This site on a pyridoxamine 5'-phosphate oxidase N-terminal domain-containing protein from Chloroflexota poses a mixed chemical problem. Aromatic and aliphatic side chains lie among charged residues and exposed backbone groups, so a partner has to cover nonpolar surface without stranding polar atoms. The binder is an 81-residue minibinder. Every structure here, and every gain, loss or lack of change, is a computational estimate rather than a measurement.

Target sequence: MDAEALQAFLAQPHDAIISTNRVGKGAQLNPVWFIWDGESLLISTQKASAKYANIVRDPNISVIVNDPVTRAYVVAYGRAEIVGLERYPELWDATMEKYIPADKRQQFAEASWTQATQQASRVVIVLKPDKVVGRIWTAH

Starting binder: MSFIEKVKKYFYELIKKGGLSYAEIFFKIYLLVDKELDDASDAQLFEILVAFYNLSKKGFSKSEPDKVLKEIVKILEEILR

This is the structural model for those sequences.
Amino acid sequence: MDAEALQAFLAQPHDAIISTNRVGKGAQLNPVWFIWDGESLLISTQKASAKYANIVRDPNISVIVNDPVTRAYVVAYGRAEIVGLERYPELWDATMEKYIPADKRQQFAEASWTQATQQASRVVIVLKPDKVVGRIWTAH
Amino acid sequence: MSFIEKVKKYFYELIKKGGLSYAEIFFKIYLLVDKELDDASDAQLFEILVAFYNLSKKGFSKSEPDKVLKEIVKILEEILR
């Protein structure tokens, strides 16, 4: 897989779907926002969330990023590491910049109480994949 | 019990406990959504967070909690639909 094409695809604001394991049931799937830092998928989540509890119990996860328009997709497999937000101090702002349209960012800035509270309750899921598969286009 | 019934029960517990602003109550309810709904997306969760922030600015009285809960349920039903 071409590394430059992978970087360009993962920089686009597609939702990822994260798969986390449940005991005795099919996997839990959630649409999530992520940042690719060139090596790892970075996903901020609440400690209260079911996906956090699932990862603490079983850190084996899978992530798919799919563009339904071009039909490009990437699947990443590996073991998640859970780290504090201090390891990635710019992650919150980078995520908002990637996923929140420019004409709506003032609304999120006006919700400033949420940022301080969010940092106290959040962790980062770090997936450095041991396997990446998919189909991405190098068009243009 | 239904997710909305859990929200209503938790809201009244937080009101009865006292000592919390509506902004603090709404954030705790937001965390309950993230905890209880397996299929919630980050997009939905951020929409709820913004809607709850905006609701916290309307200056509701603690003497009329049923009115506030009605607004919370409306927001959740619209976004999680």

Initially, the binder's helix 2 lies against target Q46, S49, K51 and T117. The following loop runs past target R22, Q28, N30 and P31, and helix 3 covers a patch including target W33, W92, M96 and F108. Mutations are always in the binder, and each design is compared with the parent, the best design up to that point.

## Design 1: positions 27, 41 and 53

F to Y at position 27, S to N at 41 and Y to F at 53 together give a predicted loss. Y27 gains a hydrogen bond to target Q118, and N41 still meets target P31. However, F53 lacks the hydroxyl that bonded to the target's E110 backbone and no longer reaches W113, while binder D42 loses its backbone bond to P31. These losses may outweigh the new bond.

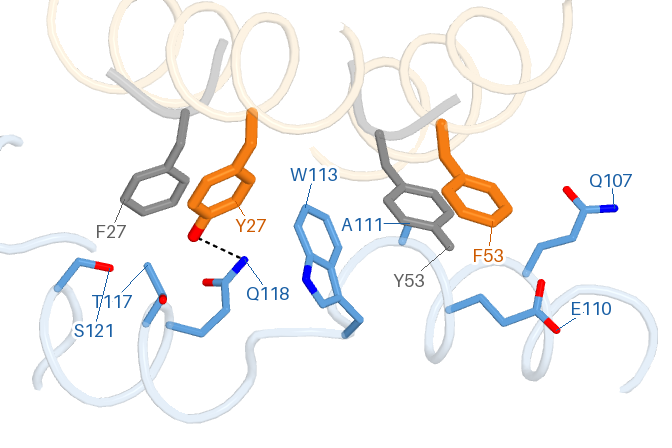
F to Y at 27 and Y to F at 53 near target E110, W113 and Q118, with old side chains gray, new ones orange and target residues blue. Only one of the repeated predictions is pictured each time, with dashes for its possible hydrogen bonds; the text goes by what most predictions agree on, which may be fewer bonds.

## Design 2: positions 40 and 54

With A to V at position 40 and N to D at 54, predicted binding is essentially unchanged. V40 gives up the backbone hydrogen bond to target N30, while D54 makes one to target Q107. The effects may cancel, and neither mutation is kept.

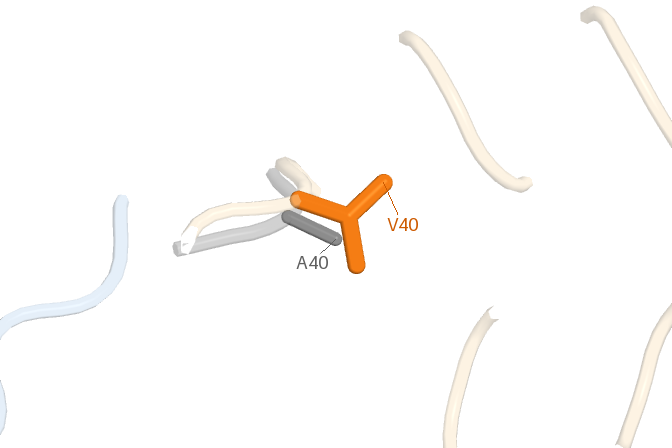
A to V at 40, with no target residue close enough to be drawn.

## Design 3: positions 30 and 46

Combining Y to F at position 30 with F to Y at 46 is predicted to bind worse. Position 30 loses what was only a marginal contact. Y46 keeps target W33 and F108 and reaches I100, but leaves W92 and M96. A hydroxyl is costly to bury without a partner, which may explain the shift within this nonpolar pocket.

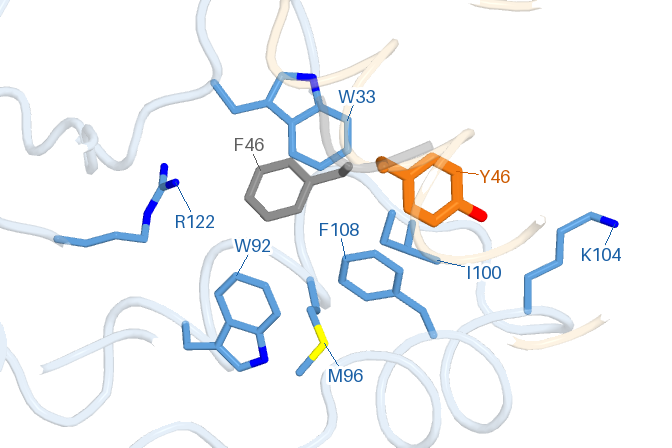
F to Y at 46 among target W33, W92, M96, I100 and F108.

## Design 4: position 40

A to I at position 40, on its own, brings a predicted gain and becomes the parent. The backbone bond to target N30 remains and no new contact appears, so the contacts do not explain the improvement. Isoleucine may help this loop hold a suitable shape, though the similarly branched valine did not preserve that bond in design 2.

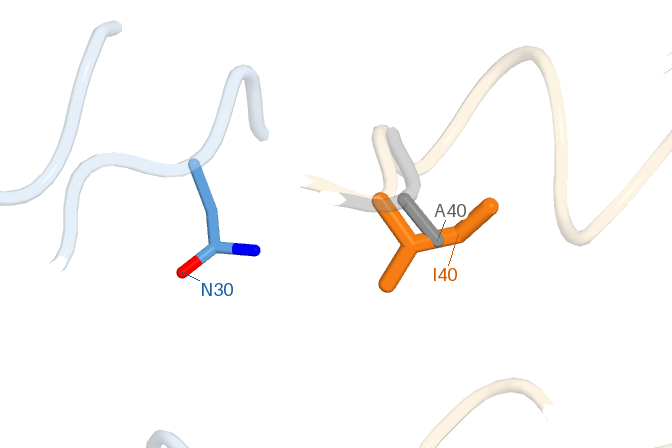
A to I at 40 beside target N30.

## Design 5: position 27

F to K at position 27 produces a large predicted loss. The ring lay against target T117 and Q118, whereas lysine only grazes W113 and T117. Binder L31 also leaves target Q46, and binder D38 loses its salt bridge to target R22. A flexible, charged chain seems a poor substitute for a broad ring that may help seat the whole helix.

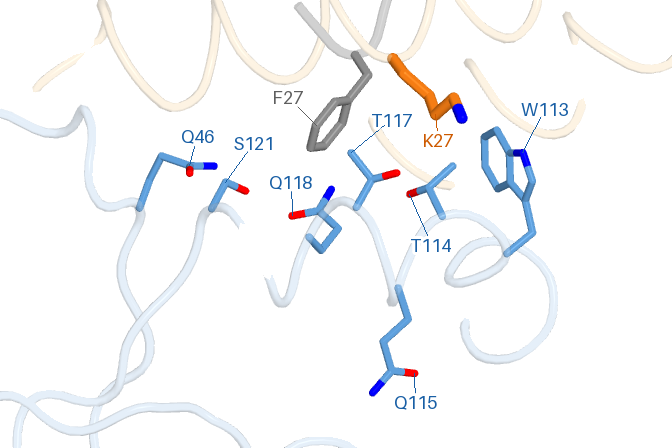
F to K at 27 near target W113, T117 and Q118.

## Design 6: positions 23, 49 and 53

The design carrying A to E at position 23, L to Q at 49 and Y to L at 53 is predicted to bind better, and all three mutations go forward. They converge on target W113. E23 rests against it, where alanine had no stable contact. Q49 replaces a loosely engaged leucine with hydrogen bonds to W113 and the target's A111 backbone. L53 trades the tyrosine's contact with target E110 for S112 and W113, retaining A111. Enclosing the tryptophan while satisfying nearby polar groups plausibly accounts for the gain, but the credit cannot be divided.

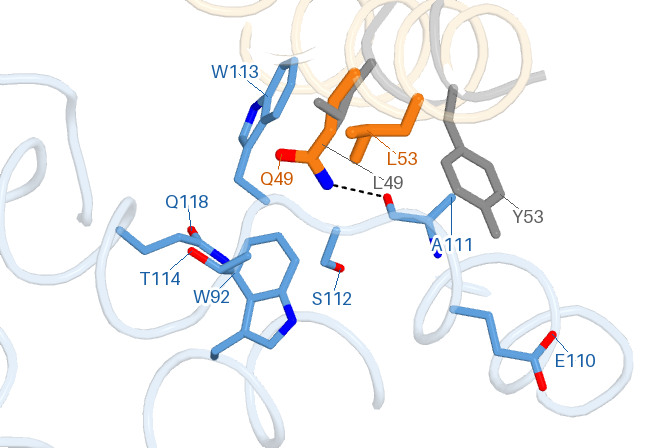
L to Q at 49 and Y to L at 53 beside target A111, S112 and W113.

## Design 7: positions 31, 35 and 43

A large predicted loss follows L to V at position 31, K to N at 35 and A to V at 43. Leucine spanned target Q46 and A48, but the shorter valine hardly reaches Q46. N35 picks up A48, and V43 stays on target W33. Binder F27, Y30 and D34 each shed a contact, suggesting that helix 2 sits less well despite a new salt bridge from D34 to target R122.

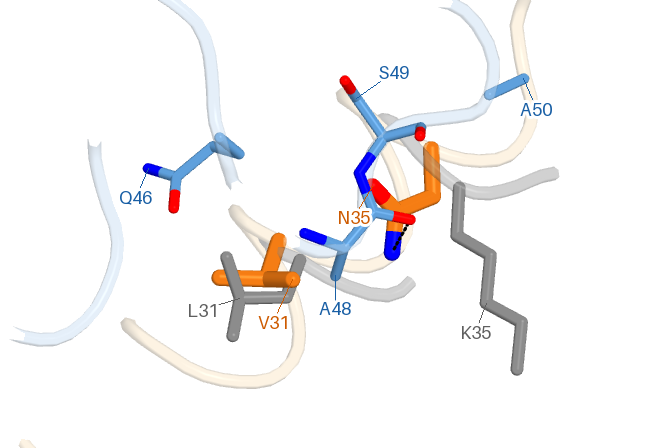
L to V at 31 and K to N at 35 near target Q46, A48 and S49.

## Design 8: positions 27, 38 and 54

With F to L at position 27, D to S at 38 and N to Y at 54, the binder is predicted to bind much worse. Phenylalanine covered target W113, T117 and S121, and leucine retains only W113. S38 hydrogen bonds through backbone to target Q28 and N30 but cannot form the salt bridge with R22. Y54 adds contact with target Q107. The smaller footprint at 27 is a reasonable suspect, though it is not isolated.

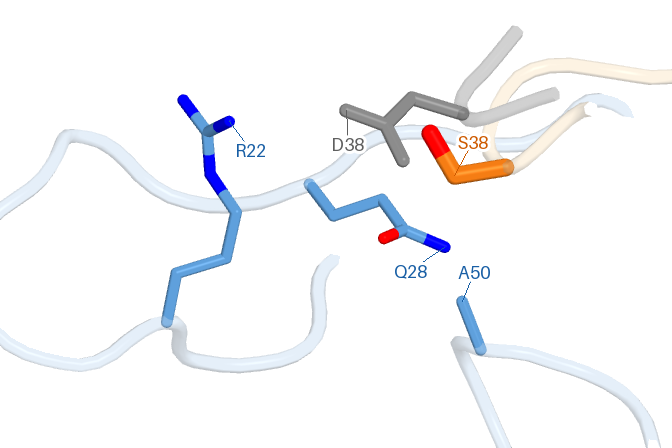
D to S at 38 near target R22 and Q28.

## Design 9: position 41

The single mutation S to D at position 41 causes a large predicted loss. Both residues lie against target P31 and nothing else changes, so the contacts offer no explanation. One possibility is the cost of stripping water from a carboxylate beside proline, which cannot donate a hydrogen bond.

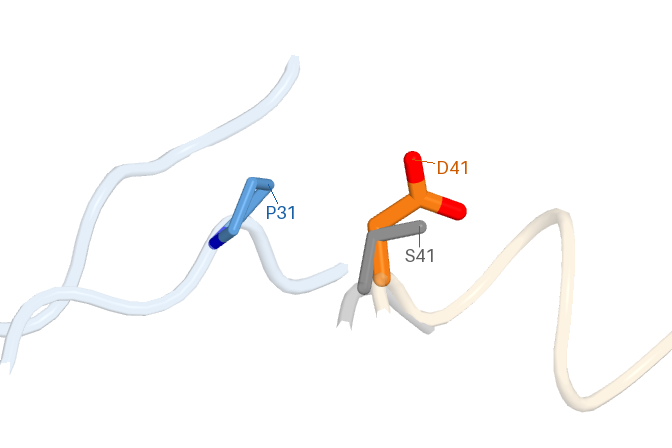
S to D at 41 against target P31.

## Design 10: position 40

I to Y at position 40 is predicted to bind much worse. The backbone bond to target N30 disappears, and tyrosine only brushes N30 and P31. Farther away, binder E23 leaves target W113 and binder F46 leaves target M96. The bulky ring may displace the loop enough to disturb both flanking helices.

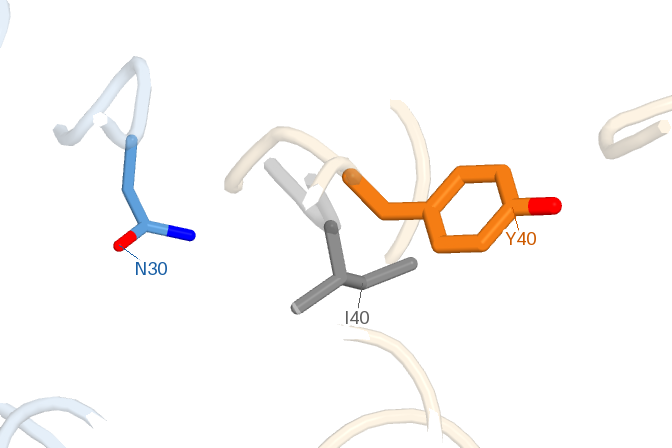
I to Y at 40 beside target N30.

## Design 11: positions 23, 35 and 43

E to K at position 23, K to I at 35 and A to I at 43 amount to a large predicted loss. The complex cannot be modelled reliably, so the new contacts are unknown. In the parent, E23 lies on target W113, K35 is peripheral and A43 sits against target W33. Crowding at W33 or the charge reversal at 23 could contribute.

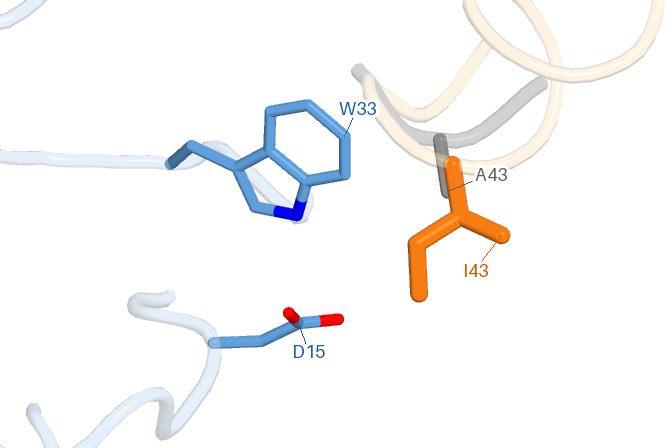
A to I at 43 with target D15 and W33.

## Design 12: positions 27, 40 and 53

For F to L at position 27, I to F at 40 and L to N at 53, the result is a large predicted loss. L27 only skims target W113 and T117, F40 loses the backbone bond to target N30, and N53 drops target S112. The first two changes echo designs 8 and 10, consistent with an aromatic ring suiting 27 but not 40.

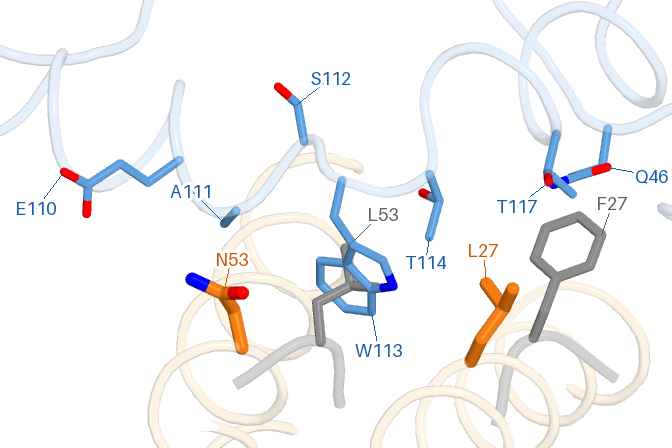
F to L at 27 and L to N at 53 around target S112, W113 and T117.

## Design 13: positions 42, 43 and 50

The combination of D to Y at position 42, A to V at 43 and V to F at 50 is predicted to bind much worse. Y42 keeps the backbone bond to target P31 but swaps a hydrogen bond to the W33 backbone for one to the S44 backbone. V43 still touches W33, and F50 exchanges target F108 for Q107. Binder Q49 also loses its bond to target A111. Three larger side chains may keep helix 3 from settling closely.

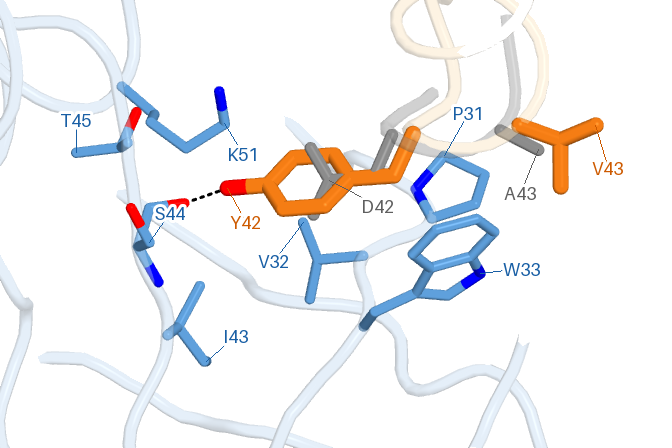
D to Y at 42 and A to V at 43 near target P31, W33 and S44.

## Design 14: positions 46 and 49

Pairing F to I at position 46 with Q to R at 49 yields a large predicted loss. I46 keeps target W33, W92 and F108 but misses M96 and I100. R49 lies against W92 and W113, without glutamine's hydrogen bonds, and brings positive charge near target R122. Poorer pocket filling, lost bonds and repulsion could all contribute.

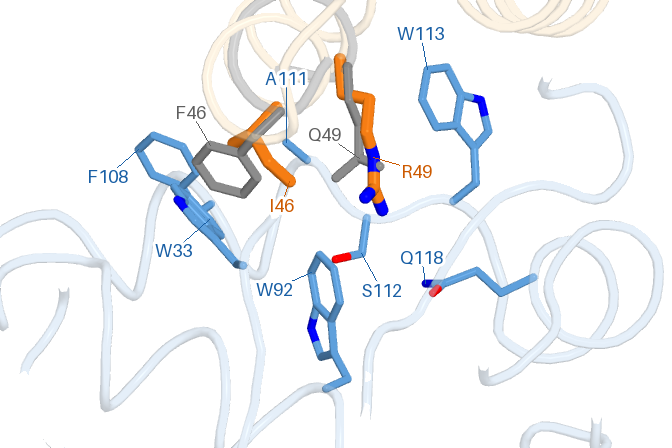
F to I at 46 and Q to R at 49 among target W33, W92, F108 and W113.

## Design 15: positions 40, 43 and 49

I to H at position 40, A to I at 43 and Q to D at 49 lead to a large predicted loss. No trustworthy binding arrangement emerges, so any explanation is tentative. The parent's residues engage target N30, W33, A111 and W113. Aspartate is shorter than glutamine and lacks its amide donor, while 40 again receives a ring and 43 more bulk.

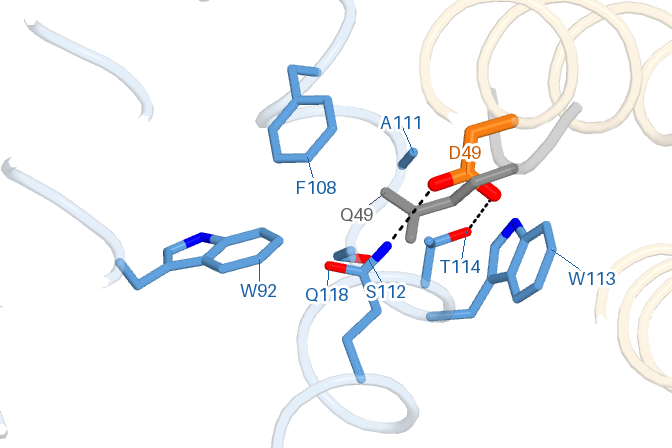
Q to D at 49 near target A111 and W113.

## Design 16: positions 38 and 39

With D to R at position 38 and D to G at 39, there is a predicted gain, and this design becomes the parent. The electrostatics are surprising, since a salt bridge with target R22 gives way to two nearby positive charges. R38 keeps the contact with target Q28 and the backbone bond to N30, and adds a backbone bond to Q28. G39, like the aspartate, makes only glancing contact. Glycine may let the loop adjust, but S38 made those same bonds in design 8, so they alone are an uncertain explanation.

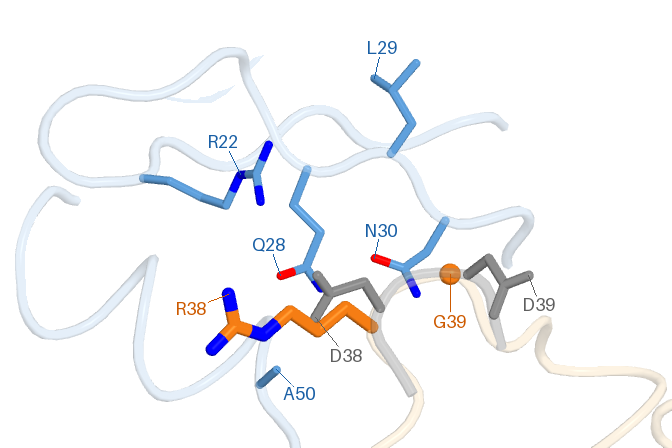
D to R at 38 and D to G at 39 beside target R22, Q28 and N30.

## Design 17: positions 42, 43 and 46

Introducing D to Y at position 42, A to E at 43 and F to L at 46 gives a predicted loss. Y42 bonds to the target's S44 backbone, at the expense of the bonds to P31 and W33. E43 remains against W33, while L46 no longer reaches target W92. Helix 2 also sheds contacts, so the disturbance appears to spread.

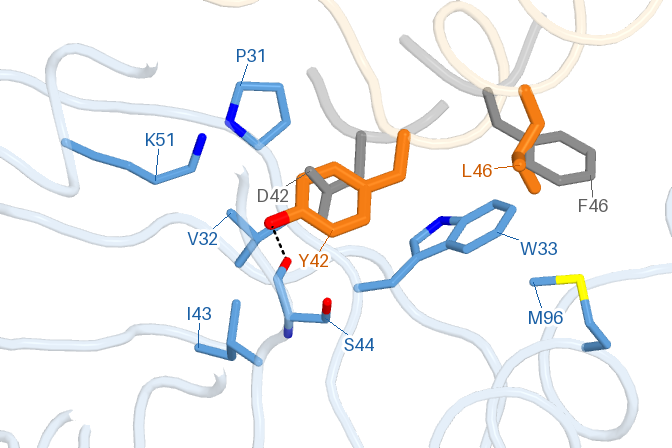
D to Y at 42 and F to L at 46 near target P31, W33, S44 and M96.

## Design 18: positions 42 and 46

D to G at position 42 with F to Y at 46 is predicted to bind much worse. Glycine preserves the backbone bond to target P31 but loses the contacts with V32 and W33, including the hydrogen bond. Y46 misses target W92 and M96, as in design 3. Both mutations plausibly loosen the grip around W33.

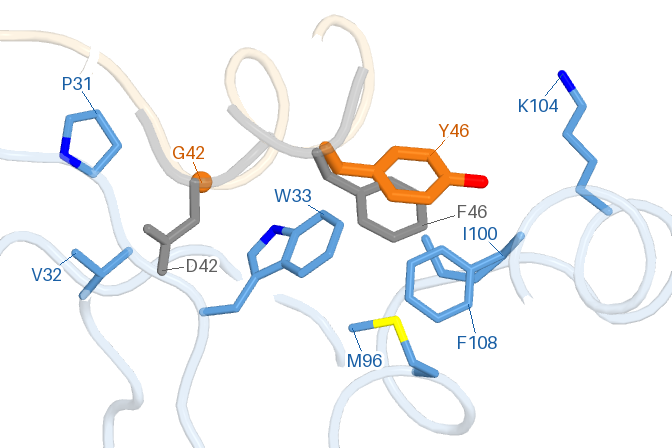
D to G at 42 and F to Y at 46 around target V32, W33, M96 and F108.

## What this target wants

The best binder is design 16, which differs from the start by E23, R38, G39, I40, Q49 and L53. It is predicted to bind much better than the starting design, with a confidently modelled interface.

Final binder: MSFIEKVKKYFYELIKKGGLSYEEIFFKIYLLVDKELRGISDAQLFEIQVAFLNLSKKGFSKSEPDKVLKEIVKILEEILR

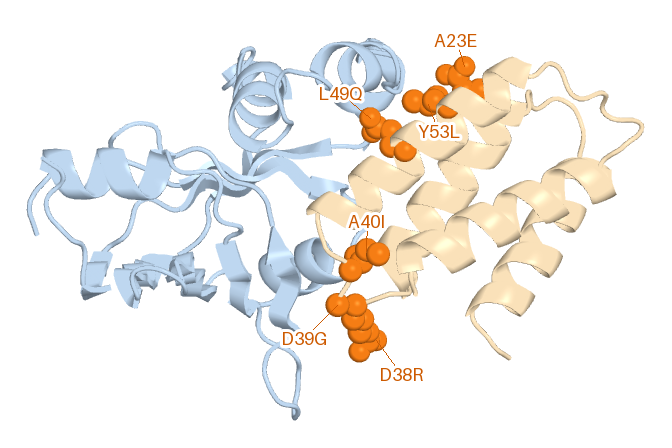
The final complex, with the target pale blue, the binder pale orange and side chains that differ from the start as orange spheres.

The predictions favor two phenylalanines on the binder: F46 in the pocket of target W33, W92, M96, I100 and F108, and F27 across target W113, T117 and S121. Designs with smaller or more polar replacements all fare worse. Around W113 they favor E23, Q49 and L53 as a set, combining nonpolar contact with a neutral amide that hydrogen bonds. Binder L31 supplies the reach to target Q46 and A48, and binder D34 pairs with target K51.

Along the target's strand from Q28 to W33, the predictions favor backbone hydrogen bonding, with R38 and G39 together, isoleucine at 40, serine at 41 and aspartate at 42, followed by a small alanine at 43. The salt bridge to target R22 appears dispensable. They argue most directly against lysine at 27, tyrosine at 40 and aspartate at 41, each tested alone. Extra bulk at 42, 43 or 50 and charge at 49 also look unfavorable, although that evidence comes only from combined mutations.